Antibody variants against a helix-turn-helix protein

The target, a helix-turn-helix protein from Bacillota: MNRIDVIRLKKGLSYGFIAKEAGLTPAYICYLAKGKRTNPSLEAMQKISSALGERVERVFKLNEEREVS

The starting antibody Fv: VH: EVQLVQSGAEVKKPGASVKVSCKASGYTFTDLLMHWVRQAPGQGLEWIGYIDPDDGDTTYARKFQGRVTMTADTSTSTVYMELSSLRSEDTAVYYCARDLKTPRFAFAYWGQGTLVTVSS VL: DVQVTQSPSSLSASVGDRVTITCRSSQSLLTIDGINPLSWYLHKPGKAPQLLIYEASKRASGVPDRFSGSGSGTDFTLTISSLQPEDFATYYCQQTFDWPFTFGQGTKVEIK

Predicted structure:
């Protein structure tokens, strides 16, 4: 459960903008925002949050343990 | 298992509209985007756009914006693509295609194709 | 828009030949996760396209080992190590890096 769609719509940001800023694809951002893909890497989470102008813990549910390797 | 079954061939006059259907089975319909791709005679493949069946979100290639509308009916697991103001160059085989589930997009499952012929 | 261009447009080959097809992107497709969203398809008249390779180098389920993909960034290659009778078809690369998704112009592999 992430807040990509909530935050981006409030700020008027497209999936394409977020993807370009994060070095990912618009399709991936779309699927991730809609919960159709899960388990983004820490780097992906950091880059997406930075593109949204928010802290990672604000955008992503961080109460779950994550594997970095 | 995964099947995409499209509606039958259509013959249309210039200026008309066509609505092609794609019925999905073998997976959870709302989990994945559905894409549309066409191939005109003697031409390569051309991506038209996608619809997310879950919320109706669409993105269309600029060439088709203003003329294409995609919709989805979750009760029948069917997506539709409507193309209006048809011209002879819209004669093509139209395919629906489903994405791979993970991790990156590729079209692993395709409908059988629907021939749309636009002629006077 | 991101464009992908295939070479050659066509080629003639015999069963058993090694075939190499290239796809060049107008910009780098390499994501921060080290993945290239570049796919290869086989297409025969009257049939739907068949996915062969995704993420530049991963074979789709059920695709024979003779098909391989390689490359990163802007330059990608599909290789058929030993051409079989069923491999005479048109091949397309596709980028899924950015909207709109785009296909190469196609490479027709014909029997010599």
């Amino acid at each position: 459960m992430n807040r990509i769609d909530v935050i981006r719509l409030k700020k008027g940001l497209s999936y394409g903008f977020i993807a370009k800023e994060a070095g990912l694809t618009p399709a991936y951002i779309c699927y991730l925002a809609k919960g159709k893909r899960t388990n983004p890497s820490l780097e992906a989470m950091q880059k997406i949050s930075s593109a949204l102008g928010e802290r990672v813990e604000r955008v992503f549910k961080l109460n779950e343990e994550r594997e970095v390797s | 298992e995964v099947q995409l079954v499209q509606s039958g061939a259509e013959v249309k006059k210039p200026g008309a509209s066509v609505k092609v259907s794609c019925k999905a089975s073998g997976y959870t319909f709302t989990d994945l985007l559905m894409h549309w791709v066409r191939q005109a005679p003697g031409q390569g493949l051309e991506w038209i756009g996608y619809i997310d069946p879950d919320d109706g979100d669409t993105t269309y290639a600029r060439k088709f914006q203003g003329r294409v509308t995609m919709t989805a009916d979750t009760s029948t697991s069917t997506v539709y693509m409507e193309l209006s103001s048809l011209r002879s160059e819209d004669t093509a085989v139209y395919y629906c295609a489903r994405d791979l589930k993970t991790p990156r997009f590729a079209f692993a499952y395709w409908g059988q194709g629907t021939l749309v012929t636009v002629s006077s | 828009d991101v464009q992908v261009t295939q070479s050659p447009s066509s080629l003639s080959a015999s069963v058993g030949d090694r075939v190499t097809i290239t796809c060049r992107s107008s910009q780098s497709l390499l994501t921060i996760d080290g993945i290239n969203p570049l796919s290869w398809y086989l297409h025969k008249p009257g049939k739907a396209p068949q996915l062969l390779i995704y993420e530049a180098s991963k074979r789709a389920s059920g695709v024979p080992d003779r098909f391989s993909g390689s490359g990163s960034g802007t330059d990608f290659t599909l290789t058929i190590s030993s051409l079989q009778p069923e491999d005479f078809a048109t091949y397309y690369c596709q980028q899924t890096f950015d909207w709109p998704f785009t296909f190469g112009q196609g490479t027709k592999v014909e029997i010599k």

The site includes the target's helical residues Pro26, Ala27, Tyr28, Tyr31 and Lys34, with loops at Gly23 to Thr25 and around Lys36 and Arg37. Antibody residues carry H: or L: for the heavy or light chain, numbered sequentially along each; target residues have no prefix. Structures and outcomes alike are computed, not measured, with binding judged from modelled complexes. Each candidate is built on and compared with the reference, the best design so far.

Q: Tryptophan goes in place of H:Asp55, which forms a salt bridge with Lys34, and valine in place of H:Phe105, which lies against Ala27, Tyr28 and Tyr31. What is the consequence for binding?

A: Greatly reduced binding is predicted. The model finds no reliable placement, so contacts cannot explain the loss, and neither change can be singled out.

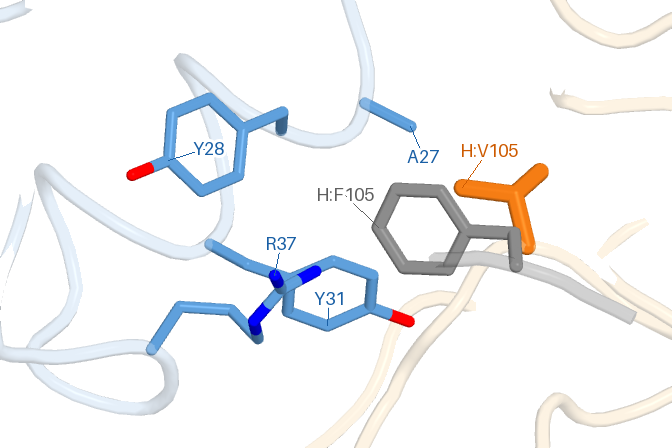
Valine (orange) in place of H:Phe105 (gray), with target Ala27, Tyr28, Tyr31 and Arg37 (blue). Each close-up shows one of several predicted models, with close polar atoms joined by dashes; the description keeps to bonds found in a majority of the models.

Q: H:Thr102 rests against Arg37. True or false: proline in its place would favor binding.

A: True, with a large predicted gain, and this becomes the reference. Proline touches both Tyr31 and Arg37. L:Trp99 trades Ala27 for Gly16, while H:Arg104 and H:Phe105 leave Tyr28. The compact ring probably stiffens the antibody loop in a shape that fits Tyr31.

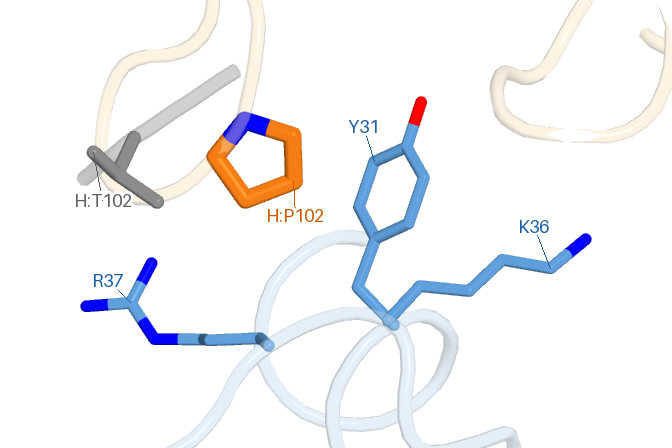
Proline in place of H:Thr102, with Tyr31, Lys36 and Arg37.

Q: Consider glutamine in place of H:Asp57, which pairs with Lys34, and tyrosine in place of H:Asp99, which touches and hydrogen-bonds to Tyr31. Worth it?

A: Probably not; predicted binding falls sharply, and no dependable structure emerges. Lost charge or crowding at Tyr31 could be responsible.

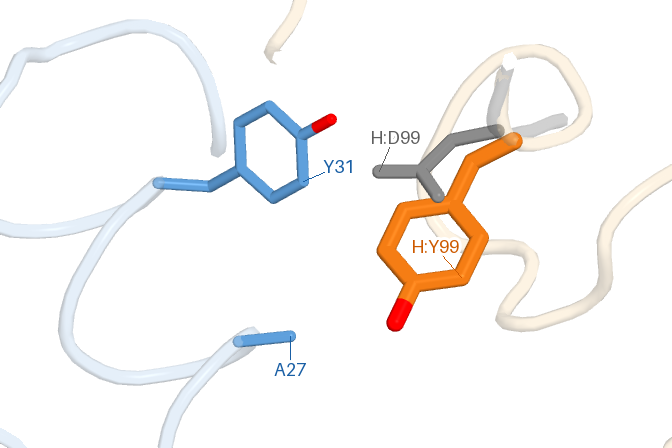
Tyrosine in place of H:Asp99, laid onto the reference pose, with Ala27 and Tyr31.

Q: This candidate has glutamate in place of H:Pro103, whose backbone hydrogen-bonds to Arg37, and tyrosine in place of L:Phe101, which lacks a consistent contact. Is it a stronger binder?

A: Yes, it is predicted to be stronger, and both changes carry forward. Glutamate lies against Arg37, tyrosine grazes Ala27, and H:Phe105 regains Tyr28, although light-chain contacts with Gly16, Lys20 and Thr25 are lost. Negative charge near arginine may help, but either change could account for the gain.

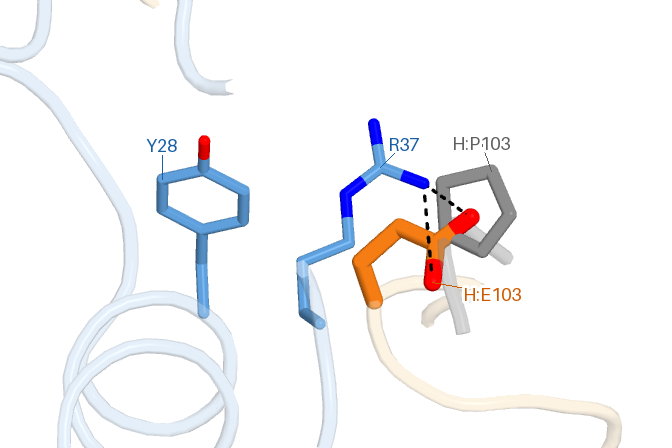
Glutamate in place of H:Pro103, with Tyr28 and Arg37.

Q: L:Phe97 brushes Leu24, Thr25 and Pro26. How does leucine in its place affect binding?

A: It erodes predicted binding. Leucine brushes the same residues, so the contacts leave the loss unexplained.

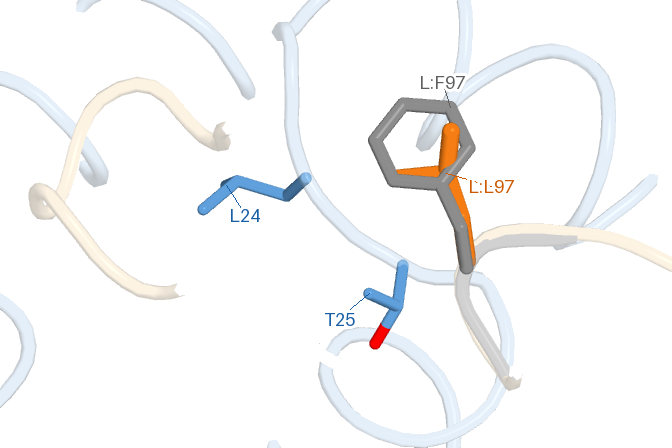
Leucine in place of L:Phe97, with Leu24 and Thr25.

Q: Take tryptophan in place of H:Asp52, salt-bridged to Lys34 and Lys36, and valine in place of H:Glu103, which touches Arg37. Should I expect binding to hold or change?

A: Expect a change for the worse. Tryptophan meets Tyr31 and both lysines, and valine meets Tyr28 and Arg37. Lys36 gains H:Asp31 as a partner but loses H:Thr30 and H:Asp54. Extra packing seems a poor exchange for two negative charges, though their separate shares are unknown.

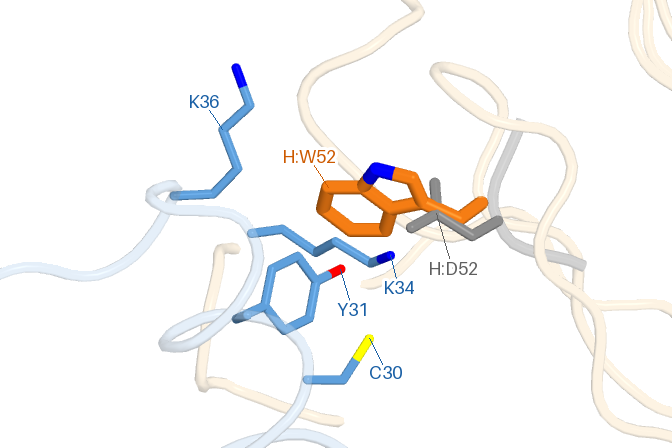
Tryptophan in place of H:Asp52, with Cys30, Tyr31, Lys34 and Lys36.

Q: Leucine goes in place of H:Pro102, now against Tyr31 and Lys36, and tryptophan in place of L:Tyr101, which grazes Ala27. What follows for binding?

A: Reduced binding is predicted. Tryptophan settles against Ala27, but leucine only skims Arg37; H:Asp54 loses Lys36 and H:Leu33 loses Cys30. Removing proline may loosen the loop, although the tryptophan could also contribute.

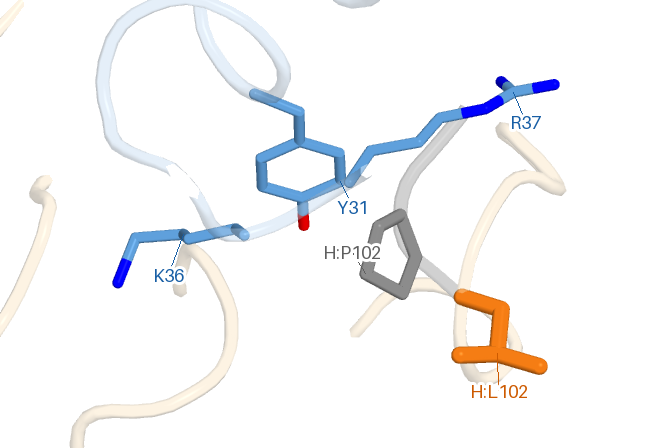
Leucine in place of H:Pro102, with Tyr31, Lys36 and Arg37.

Q: True or false: tryptophan in place of H:Asp55, which pairs with Lys34, plus leucine in place of L:Phe97, which brushes Leu24 to Pro26, would favor binding.

A: False; predicted binding drops steeply. Leucine keeps the faint contacts and tryptophan touches Lys34, but that lysine loses its salt bridges to both H:Asp55 and H:Asp52. The leucine alone costs less, so the further loss probably reflects the tryptophan disrupting this acidic cluster.

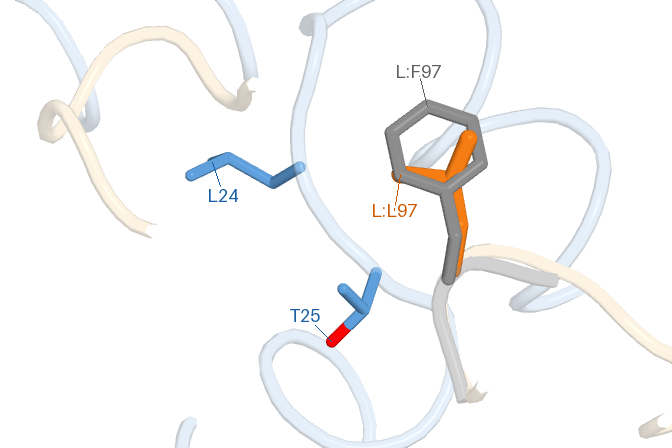
Leucine in place of L:Phe97, with Leu24 and Thr25.

Q: H:Tyr50 just reaches Tyr15. Is arginine in its place worth it?

A: Not for binding; little difference is expected, and the reference stays. Arginine skims Tyr15 and Cys30, while H:Leu33 loses Cys30. Such marginal contacts may contribute little either way.

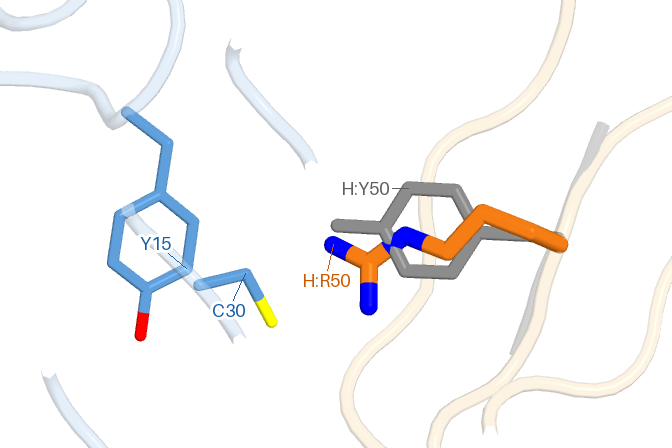
Arginine in place of H:Tyr50, with Tyr15 and Cys30.

Q: H:Phe105 leans on Tyr28. Does threonine in its place make a stronger binder?

A: Yes, stronger in the prediction, and this becomes the reference. Threonine only grazes Ala27 and Tyr31, and H:Asp99 stops packing against Tyr31 while keeping its hydrogen bond. The contacts do not explain the gain; perhaps a smaller, polar residue is easier to accommodate.

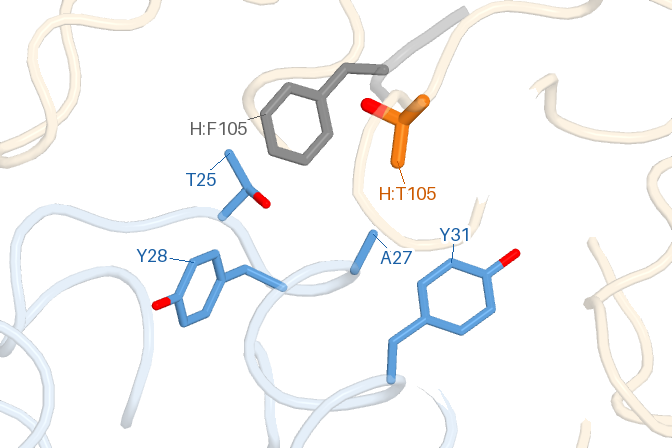
Threonine in place of H:Phe105, with Thr25, Ala27, Tyr28 and Tyr31.

Q: Proline goes in place of L:Asp33, lightly touching Leu24, Tyr28 and Ser41, and asparagine in place of L:Phe97, lightly touching Leu24 to Pro26. How does binding respond?

A: It erodes severely in the model. Proline has no lasting contact, asparagine skims Thr25 and Pro26, and H:Pro102 adds Arg37. A distorted light-chain loop, the missing aromatic ring, or both may be responsible.

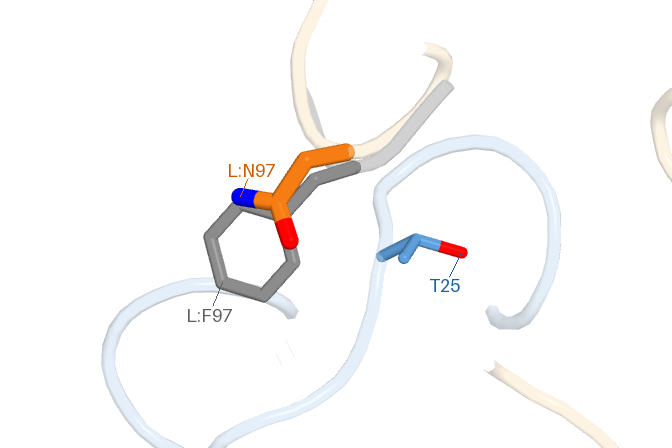
Asparagine in place of L:Phe97, with Thr25.

Q: H:Pro102 sits against Tyr31 and Lys36. Should I expect tyrosine in its place to leave binding intact or change it?

A: Expect a large change for the worse. Tyrosine keeps both contacts and adds Arg37, which suggests that proline's value lies in its compact shape and backbone constraint.

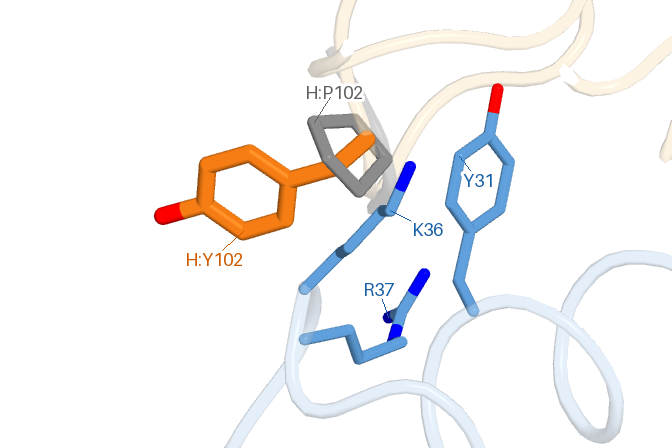
Tyrosine in place of H:Pro102, with Tyr31, Lys36 and Arg37.

Q: H:Leu33 nestles against Cys30 and Tyr31, with a backbone hydrogen bond to the latter. What is the consequence of lysine in its place?

A: Reduced binding is predicted. Those contacts persist and L:Thr31 gains Leu24, but Lys36 exchanges its salt bridge with H:Asp52 for one with H:Asp31. A positive charge probably suits neither this largely nonpolar patch nor the nearby target lysines.

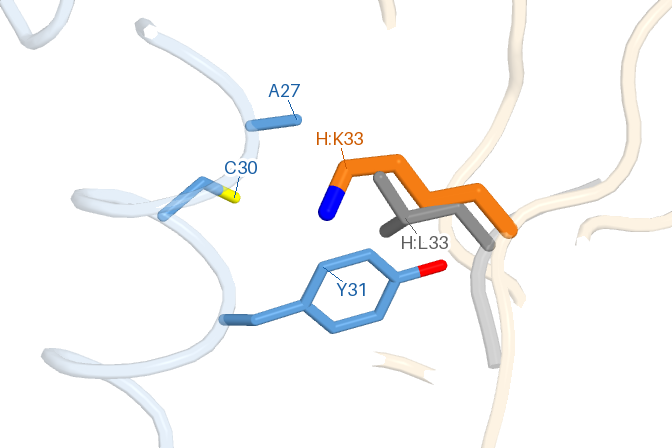
Lysine in place of H:Leu33, with Ala27, Cys30 and Tyr31.

Q: True or false: phenylalanine in place of H:Leu33, which contacts Cys30 and Tyr31, plus tyrosine in place of H:Thr105, which grazes Ala27 and Tyr31, would favor binding.

A: False; the pair is predicted to disfavor it. Phenylalanine keeps leucine's contacts, tyrosine reaches Tyr28, and H:Asp99 packs against Tyr31 again, but H:Asp52 loses its bridge to Lys36. Added bulk at either position may disturb the fit.

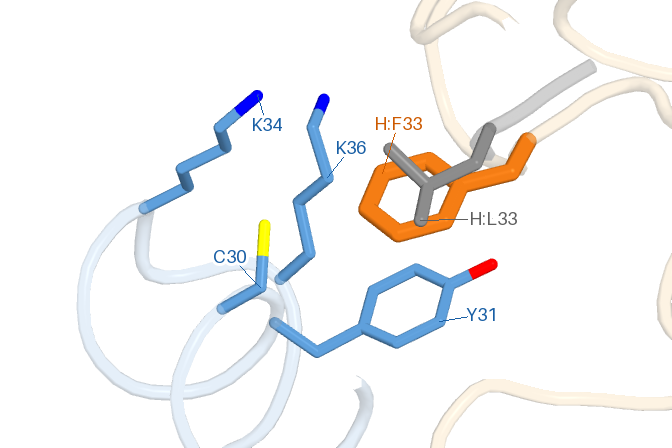
Phenylalanine in place of H:Leu33, with Cys30, Tyr31, Lys34 and Lys36.

Q: Consider tyrosine in place of L:Phe97, which brushes Leu24, Thr25 and Pro26. Worth it?

A: Not for binding, which is predicted to be about the same, so the reference stays. Tyrosine skims Thr25 and Pro26. Since leucine fares worse here, an aromatic ring may matter, perhaps by supporting neighboring antibody loops.

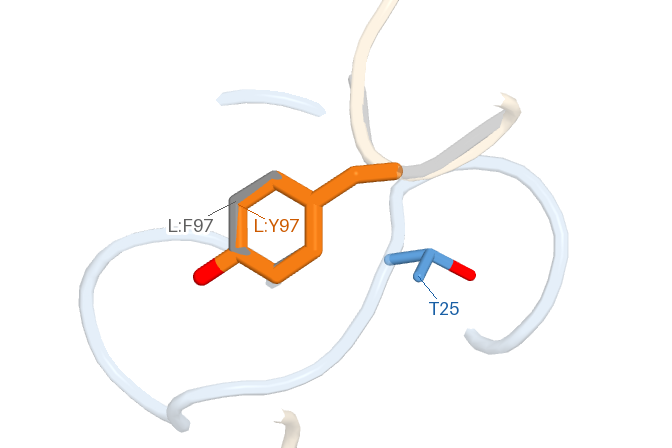
Tyrosine in place of L:Phe97, with Thr25.

The best design overall carries H:Pro102, H:Glu103, H:Thr105 and L:Tyr101. Its interface is modelled with confidence, and its predicted binding is far better than that of the start.

Its sequence: VH: EVQLVQSGAEVKKPGASVKVSCKASGYTFTDLLMHWVRQAPGQGLEWIGYIDPDDGDTTYARKFQGRVTMTADTSTSTVYMELSSLRSEDTAVYYCARDLKPERTAFAYWGQGTLVTVSS VL: DVQVTQSPSSLSASVGDRVTITCRSSQSLLTIDGINPLSWYLHKPGKAPQLLIYEASKRASGVPDRFSGSGSGTDFTLTISSLQPEDFATYYCQQTFDWPYTFGQGTKVEIK

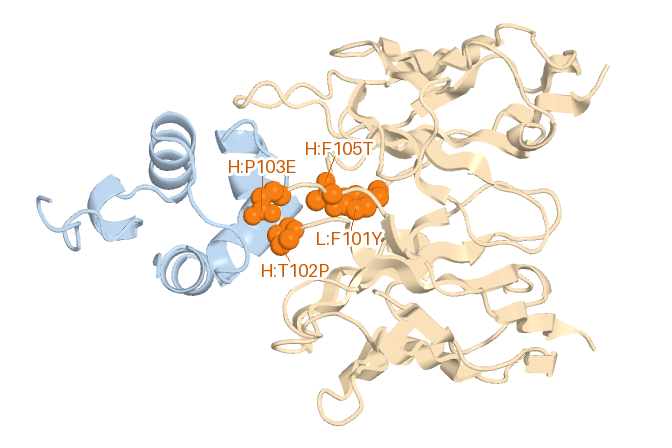
The final complex, with the target pale blue, the antibody pale orange, and side chains that differ from the start as orange spheres.

Against this target, the predictions favor an acidic cluster, H:Asp52, H:Asp54, H:Asp55 and H:Asp57, around Lys34 and Lys36. Around Tyr31 they favor a medium-sized nonpolar side chain, H:Leu33, a hydrogen-bonding partner, H:Asp99, and especially the rigid H:Pro102. Small, polar H:Thr105 is preferred to phenylalanine. H:Glu103 beside Arg37 is chemically plausible, though its gain appears only together with L:Tyr101.

On the light chain, nonpolar L:Ile32 covers Gly23, Leu24, Glu43, Ala44 and Lys47, and L:Trp99 covers Tyr15 and Pro26; neither is varied here. An aromatic ring is favored at L:Phe97 despite its faint contacts.

The predictions discourage trading the acidic cluster for bulk, putting positive charge at H:Leu33, or replacing H:Pro102. A larger side chain that touches more of this target can still lower predicted binding.